The target was a putative quinol monooxygenase from Enterobacterales, possibly a single domain of it.

Target sequence: MAEINTVTENNETRAPLTVVATITAGEGQAEAVEAALRTAVAEVTGEPGCEGYTLHADTENPQVFMMFERGSSLQALVHHSEAAPFRRLVSALEGRATLSVATSRPLC

Starting nanobody binder, numbered sequentially along the chain: EVQLQASGGGLVQAGGSLRLSCAASRSLDNTVISGWYRQAPGKQRELVASIISDGVTNYPDSVKGRFAISRDNAENTVYLQMNSLKPEDTAVYYCNTFDNQIRFFWGQGTQVTVSS

Backbone model:
Amino acid sequence: MAEINTVTENNETRAPLTVVATITAGEGQAEAVEAALRTAVAEVTGEPGCEGYTLHADTENPQVFMMFERGSSLQALVHHSEAAPFRRLVSALEGRATLSVATSRPLC
Amino acid sequence: EVQLQASGGGLVQAGGSLRLSCAASRSLDNTVISGWYRQAPGKQRELVASIISDGVTNYPDSVKGRFAISRDNAENTVYLQMNSLKPEDTAVYYCNTFDNQIRFFWGQGTQVTVSS
Repeated sequence: MAEINTVTENNETRAPLTVVATITAGEGQAEAVEAALRTAVAEVTGEPGCEGYTLHADTENPQVFMMFERGSSLQALVHHSEAAPFRRLVSALEGRATLSVATSRPLC
Repeated sequence: EVQLQASGGGLVQAGGSLRLSCAASRSLDNTVISGWYRQAPGKQRELVASIISDGVTNYPDSVKGRFAISRDNAENTVYLQMNSLKPEDTAVYYCNTFDNQIRFFWGQGTQVTVSS
């Protein structure tokens, strides 16, 4: 059978990607942002299939946090966008932080 | 701030195809993730496709291989190509975007009806 589409979808079917979400807290907001992120990780980690989240703080800039997610975990989180954990996270971060996302393929 | 308009729904026979469009009122340049969702009567809304800013896509098993999401930044539009449609795909389809300011925007729904 020919492939499902003409483009291989990011190696999702063979090797997991690592998603790096960088969250930058606004001035004076780092403590609130960290607390919200810790809560979200705890709530998501308790759900089936939601493993591989690692929350990090930047060693130089206390306003910067990084979430390392294996596979499609960020998309899975947004998949449940009407669920209470995601809504609480958005409510806690809106106006307090900005977000950027990158993906990477493990080389080793 | 961003308004989304979903369109392209309609009535189609099983095995047919439809292409949905989600037109944004503003540039999608600051969008981190866009998605298509569907909701059948009496059921919860579910994700059927997502695409992140670097082009990576994801699909649930129920539609993988039949649906394809894409984004056209020049037209500020997110598309959902739906192939090999089944009666079980009958639902109202919604699009959304999530931007780098941690804001979620939803479009109005478009009805897709797949007859057997």

All structures and binding changes described here were computed predictions, not experimental observations.

Candidate 1 made the binder mutations S53N in CDR2 and Q101K and I102F in CDR3, and recognition of the target was predicted to improve. I102 had rested against target V90, L93, A97 and L99, whereas F102 only grazed L99. Positions 53 and 101 lost their faint contacts, and in the shifted pose binder Y37 and N58 also let go of the target. The contacts did not explain the gain, but all three mutations entered the running best.

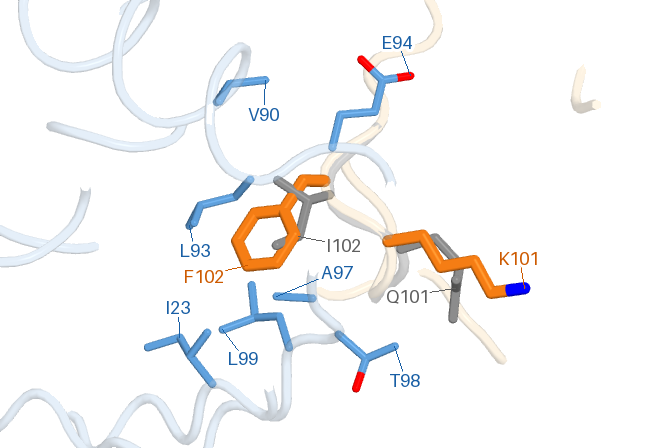
I102F and Q101K near target V90, L93, A97 and L99, with old side chains gray, new ones orange and target residues blue. These views use one predicted model apiece and draw its polar contacts as dashes; the text counts only contacts that most of the models share.

Candidate 2 combined I33M in CDR1, V56Q in CDR2 and F102L, a strongly affinity-reducing change in the model. The binder adopted a different pose, with the previously idle positions 33 and 56 meeting target V78 and R105, and L102 lying against target F86, V90, L99 and V101. These added contacts did not account for the loss, and the running best stood.

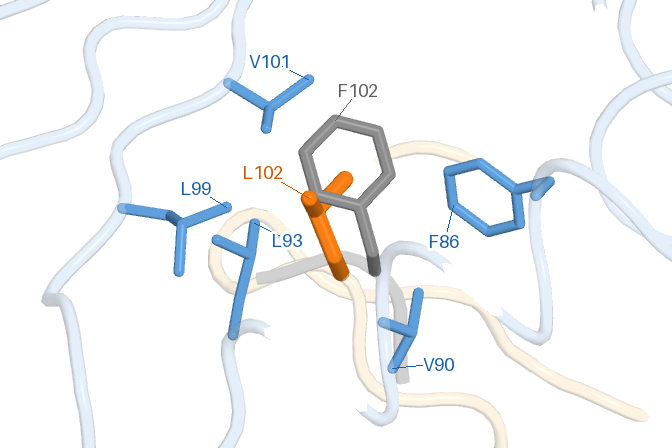
F102L near target F86, V90, L99 and V101, with the old binder overlaid on the new pose.

Under candidate 3, I33D with F98L in CDR3, predicted binding was far worse. Neither original residue had held a steady contact, and the variant could not be placed reliably. Adding a charge and removing a ring may have disturbed the binder's own loops, though no contacts were available to check this.

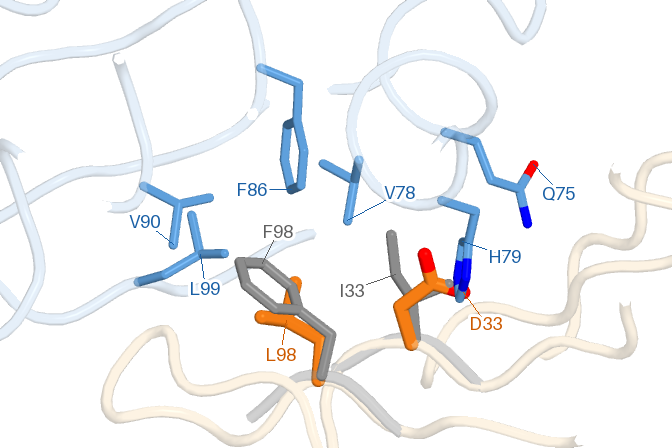
F98L and I33D overlaid on the earlier pose, near target Q75, V78, F86 and L99.

According to the model, candidate 4, with F98W and N100G in CDR3, likely diminished binding greatly. Both positions had lacked steady contacts. After a shift in pose, W98 lay against target V101, G100 brushed L99 and V101, and binder F102 reached target V90. Glycine may have made the loop too flexible, but the contacts themselves offered no explanation.

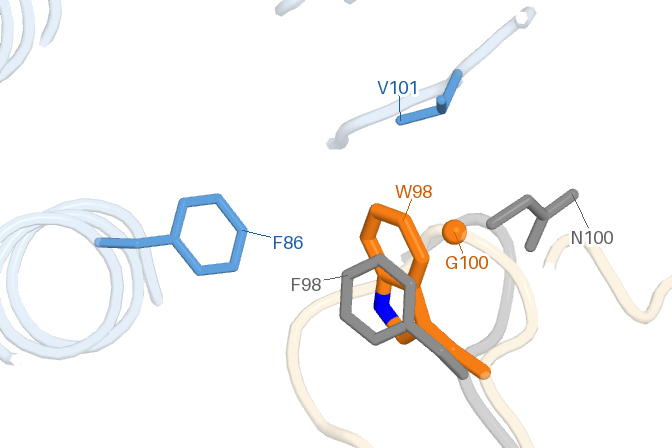
F98W and N100G near target F86 and V101, with the old binder overlaid on the new pose.

When candidate 5 introduced F98S, F102V and F104L, predicted recognition deteriorated sharply. F104 had leaned on V78 in a target helix, and F102 had grazed target L99. No dependable pose emerged, which suggested that CDR3 could not spare so much aromatic bulk at once.

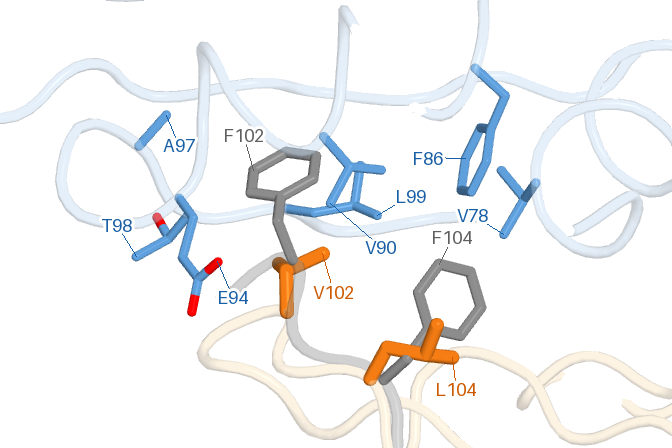
F102V and F104L overlaid on the earlier pose, near target V78, F86, V90 and L99.

For the binder in complex with the target, candidate 6, F102L with F104L, was computed to be strongly affinity-reducing. L102 moved to target V19, F86 and V101, while L104 kept V78 and added E82. The shift also brought binder S50 to target L74, and binder F98 to target L74 and S81. Leucine preserved hydrophobicity but not the flat shape of a ring, which may have mattered more than the added contacts.

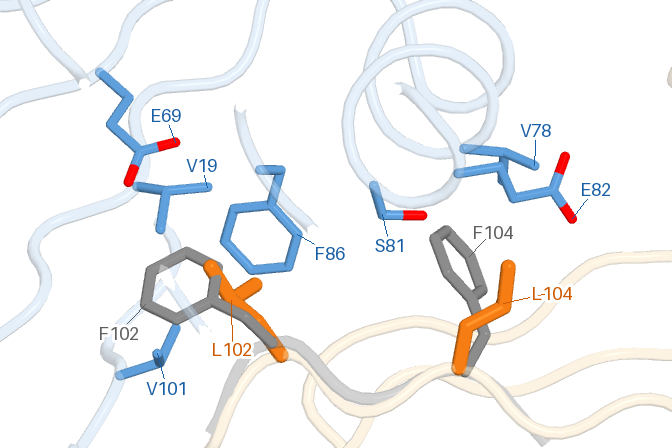
F102L and F104L near target V19, V78, E82 and F86, with the old binder overlaid on the new pose.

Under I33M, F102L and F104A, candidate 7, modelled binding was much worse, and the binder found no convincing placement. Alanine would offer little to target V78, where F104 had rested. Removing both rings again went badly, although the part played by I33M could not be separated.

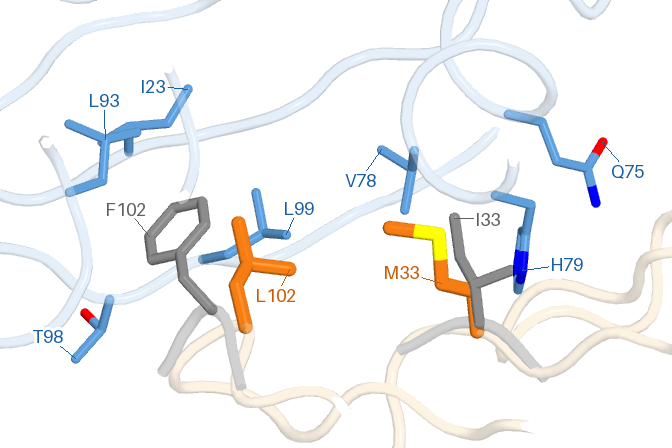
F102L and I33M overlaid on the earlier pose, near target I23, V78, L93 and L99.

The model indicated that candidate 8, with D54Y and N58L in CDR2, likely enhanced binding. Position 54 had no steady contact before or after. Position 58 went from an unengaged asparagine to a leucine nestled against target E9, L74 and V78, a plausible gain because leucine could cover the nonpolar helix surface without burying a polar amide.

The pose was also different. Binder F102 now lay among target I23, L93, E94, A97, T98 and L99, binder F98 and F104 met target F86 and V90, and binder N53 hydrogen-bonded to the backbone of target V101. Neither mutation could be credited alone, and both were carried into the running best.

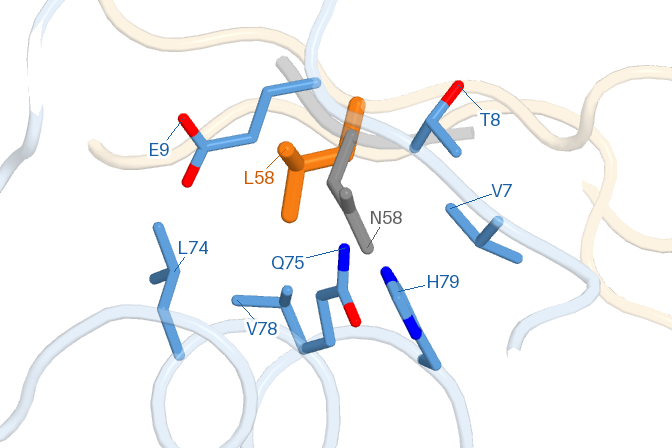
N58L near target E9, L74, Q75 and V78.

With I52Y and L58A in CDR2, candidate 9, recognition was expected to deteriorate. A58 lost the leucine's contacts with target E9, L74 and V78, probably because a methyl group was too short. Y52 gave up the isoleucine's light touch on target V101 and T103, and the hydrogen bond from binder N53 disappeared as the pose shifted.

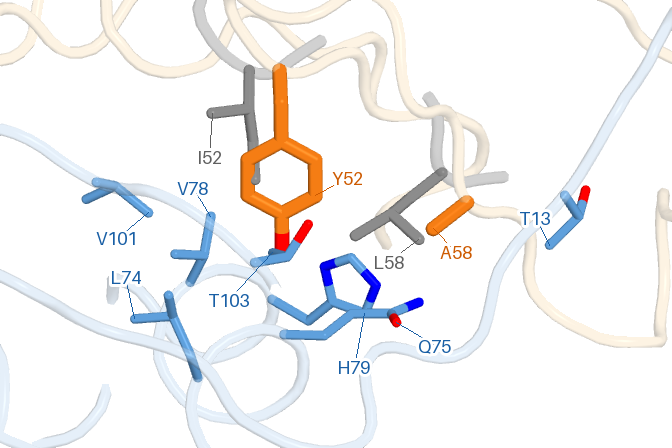
I52Y and L58A near target L74, V78, V101 and T103.

Candidate 10, carrying I52F, N53S and F102L, was a strongly affinity-reducing change in the prediction. In a shifted pose, F52 sat more firmly on target V101 and T103, and binder Y54 reached target A102. However, S53 lacked the asparagine's hydrogen bond to the V101 backbone, and L102 retained only L93 and L99 of the ring's target partners. Those losses apparently outweighed the new packing.

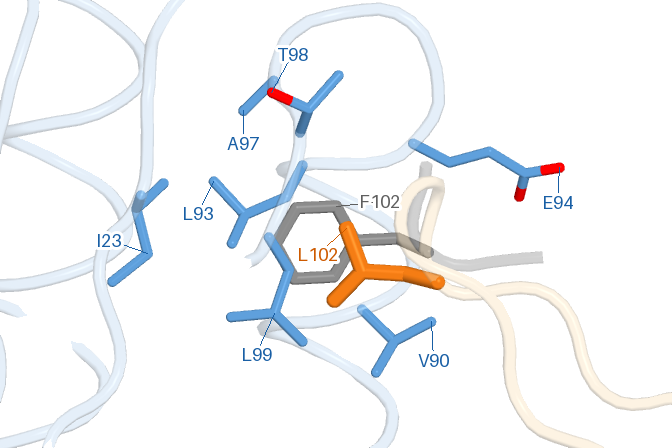
F102L near target I23, L93, A97 and L99.

Under candidate 11, N96Q and F102M in CDR3, computed binding was worse. The formerly idle position 96 just reached target S81. M102 kept target L93 and L99 but lost I23, E94, A97 and T98, and binder F98 came away from target F86. A slender, flexible methionine seemed to fill this hollow between helix and strands less well than a ring.

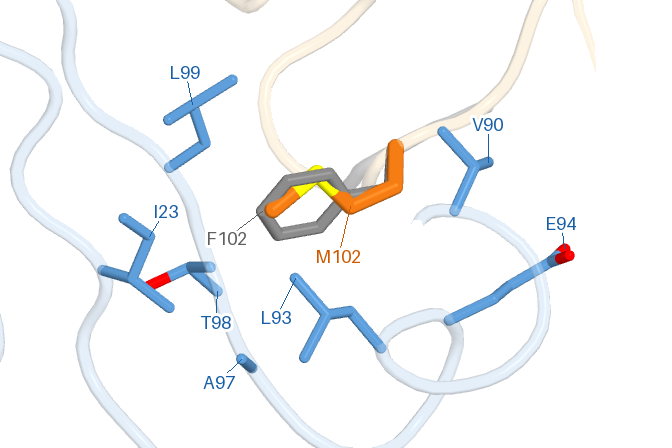
F102M near target I23, L93, A97 and L99.

By the model's account, I52L, K101T and F104T in candidate 12 likely diminished binding. L52 moved from the edge of target V101 and T103 to L74 and L77, while position 101 remained peripheral. The small, polar T104 lost target F86 and V90, and binder N53 lost its hydrogen bond. The shifted pose gave binder Y37 a hydrogen bond to target E82 and set binder L58 against target Q75, apparently without compensating.

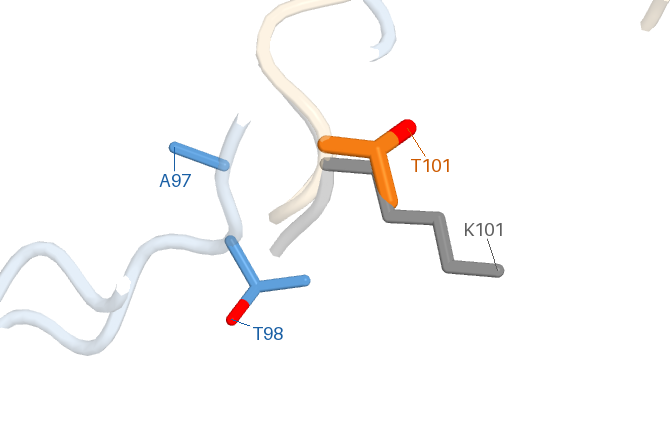
K101T near target A97 and T98.

When candidate 13 made F98L, F102Y and F104E, predicted recognition continued about unaltered. Y102 occupied much the same hollow as phenylalanine, against target I23, V90, L93, A97 and L99. L98 kept target V90 but lost F86 and L99, and E104 exchanged packing on F86 and V90 for a salt bridge with target R87.

As the pose shifted, binder L47 packed against target E82, binder L47 and D61 made hydrogen bonds involving backbone to target E82 and Q75 respectively, and binder L58 left target L74. Polar gains may have balanced nonpolar losses. The running best was retained.

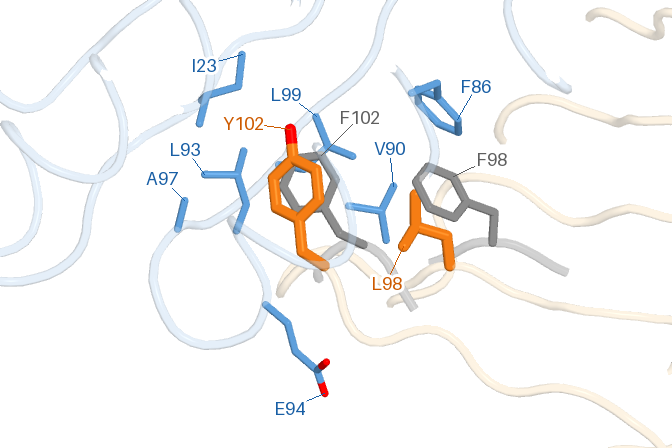
F102Y and F98L near target I23, F86, V90, L93 and L99.

Candidate 14, with S50N, L58P and Y59K in CDR2, was modelled as affinity-reducing. N50 lost a slight contact with target V78, and P58 met target L74 and Q75 but no longer E9 or V78. K59 traded the tyrosine's glancing contact with target V7 and T8 for a salt bridge with E9. In the shifted pose, binder Y54 reached target T103, but binder N53 lost its hydrogen bond. Proline's constrained backbone may have suited this stretch poorly.

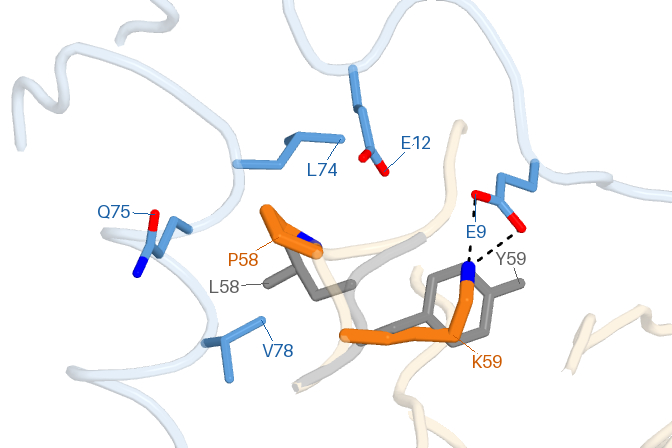
L58P and Y59K near target E9, L74, Q75 and V78, with the old binder overlaid on the new pose.

Under V32M in CDR1, S50Y and F102R, candidate 15, predicted binding was worse. The pose was different: M32 kept target V101 but lost L99, and Y50 met target L74 in place of V78. R102 left the ring's hollow, forming a salt bridge with target E69 and hydrogen bonds with H80 and S81 while lying along F86, L99 and V101. The charge found partners, but perhaps at the expense of a better arrangement.

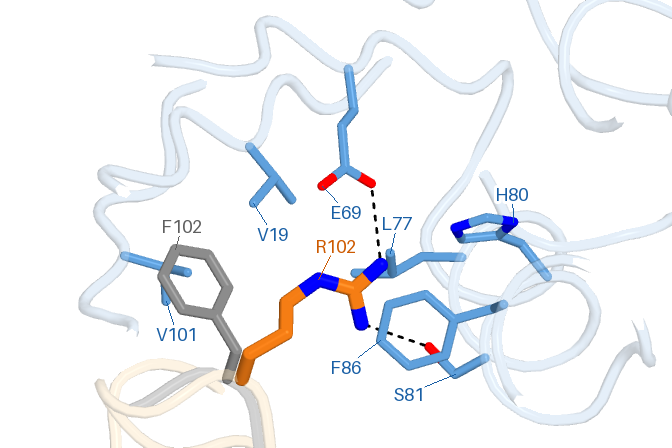
F102R near target E69, H80, S81 and F86, with the old binder overlaid on the new pose.

The model suggested that candidate 16, with I33F, N96Y and F102Q, likely diminished binding severely. No trustworthy pose was found. I33 had only skimmed target L77 and N96 had made no steady contact, so the new rings may have crowded their surroundings. Glutamine would also be a poor match for target I23, L93 and L99 around position 102.

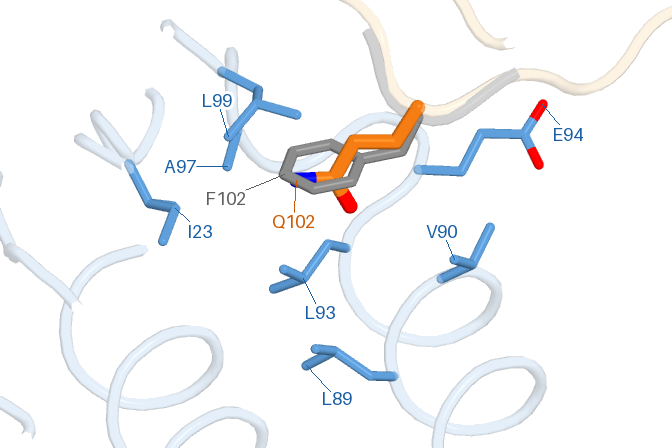
F102Q overlaid on the earlier pose, near target I23, V90, L93 and L99.

With I33L and F102E, candidate 17, recognition was predicted to deteriorate greatly, again without a reliable pose. The mutation at 33 was conservative and lay at the fringe of the interface. Glutamate was therefore the likelier cause, since it would bring a negative charge into a largely nonpolar hollow beside target E94.

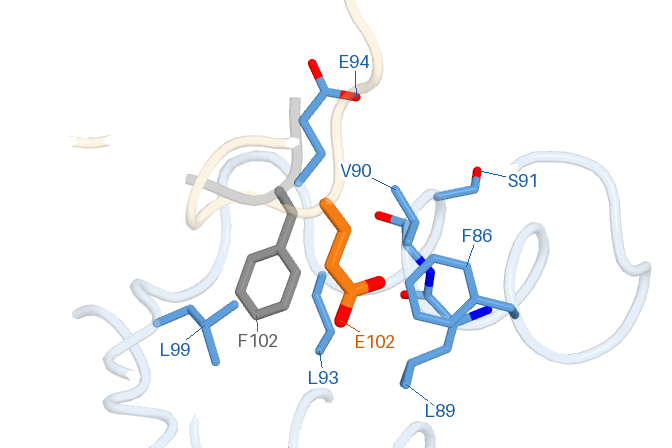
F102E overlaid on the earlier pose, near target V90, L93, E94 and L99.

Candidate 18, combining S50N, F98Y and F102N, was computed to be strongly affinity-reducing and could not be positioned with confidence. S50 had only brushed target V78, but F98 had covered target F86, V90 and L99. A hydroxyl there and a short amide at 102 would both bring polar groups to nonpolar surfaces, a possible reason for the loss.

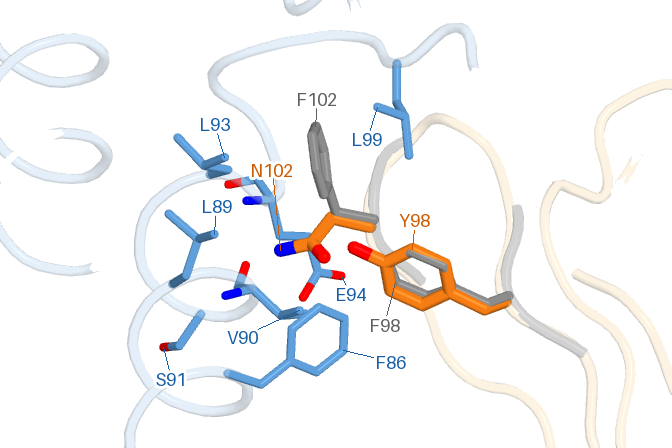
F102N and F98Y overlaid on the earlier pose, near target F86, V90, L93 and L99.

Under candidate 19, Y59N, K101Y and F102Y, modelled binding was far worse. As the pose shifted, position 59 moved its faint contact from target V7 and T8 to Q75, and Y101 settled on target T98, which lysine had only grazed. Y102 kept most of the hollow, exchanging target I23 for V90. These modest differences did not explain so large a drop, and tyrosine at 102 had been tolerated alongside other mutations in candidate 13.

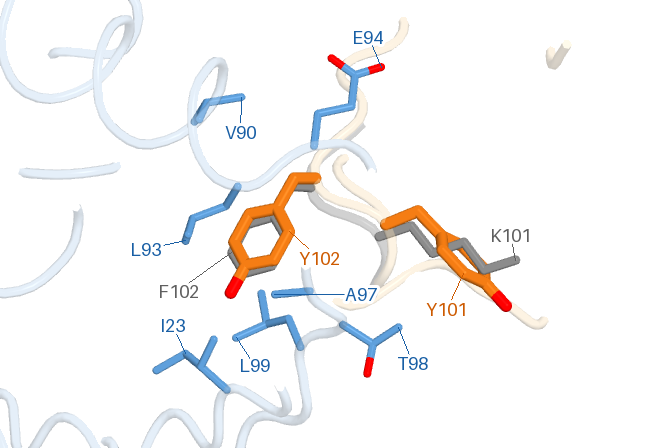
F102Y and K101Y near target I23, V90, L93, T98 and L99.

The best design overall was candidate 8, carrying S53N, D54Y, N58L, Q101K and I102F. It was predicted to bind far better than the starting nanobody, with moderate confidence in its interface.

Final sequence: EVQLQASGGGLVQAGGSLRLSCAASRSLDNTVISGWYRQAPGKQRELVASIINYGVTLYPDSVKGRFAISRDNAENTVYLQMNSLKPEDTAVYYCNTFDNKFRFFWGQGTQVTVSS

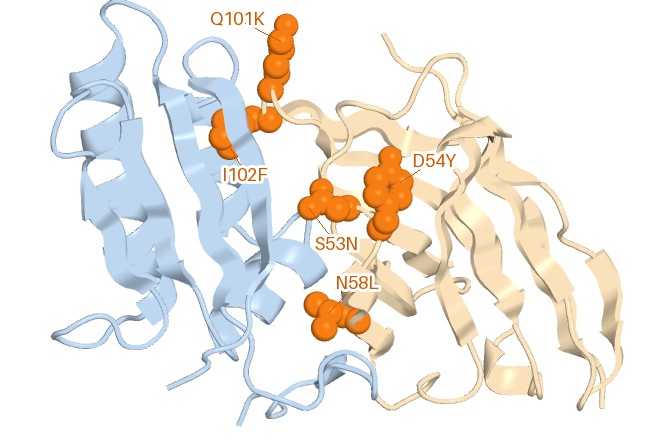
The final complex, with the target pale blue, the binder pale orange and side chains that differ from the start as orange spheres.

Because mutations always came in groups, the preferences at single positions remained inferences. The predictions favored an aromatic CDR3: phenylalanine at binder position 102 in the hollow lined by target I23, L93, A97 and L99, and phenylalanines at 98 and 104 over target F86 and V90. They also favored leucine at binder 58 against target L74 and V78, supported by the nonpolar binder residues V32 on target L99 and V101, L47 on V78, and V56 on T103. Binder R103 rested against target E94. Hydrogen bonds secured the target strand, from an asparagine at binder 53 to the V101 backbone and from the backbone of binder N100 to that of L99.

The predictions argued against aliphatic, small polar or charged replacements for the ring at 102, against alanine or proline at 58, and against combinations that lost the N53 hydrogen bond. Giving up the rings at 98 and 104 was tolerated only in a variant that kept a ring at 102 and gained polar contacts, including one with target R87. No candidate with a new salt bridge improved predicted binding, so the model favored keeping the target's nonpolar surface covered by well-fitting hydrophobic side chains.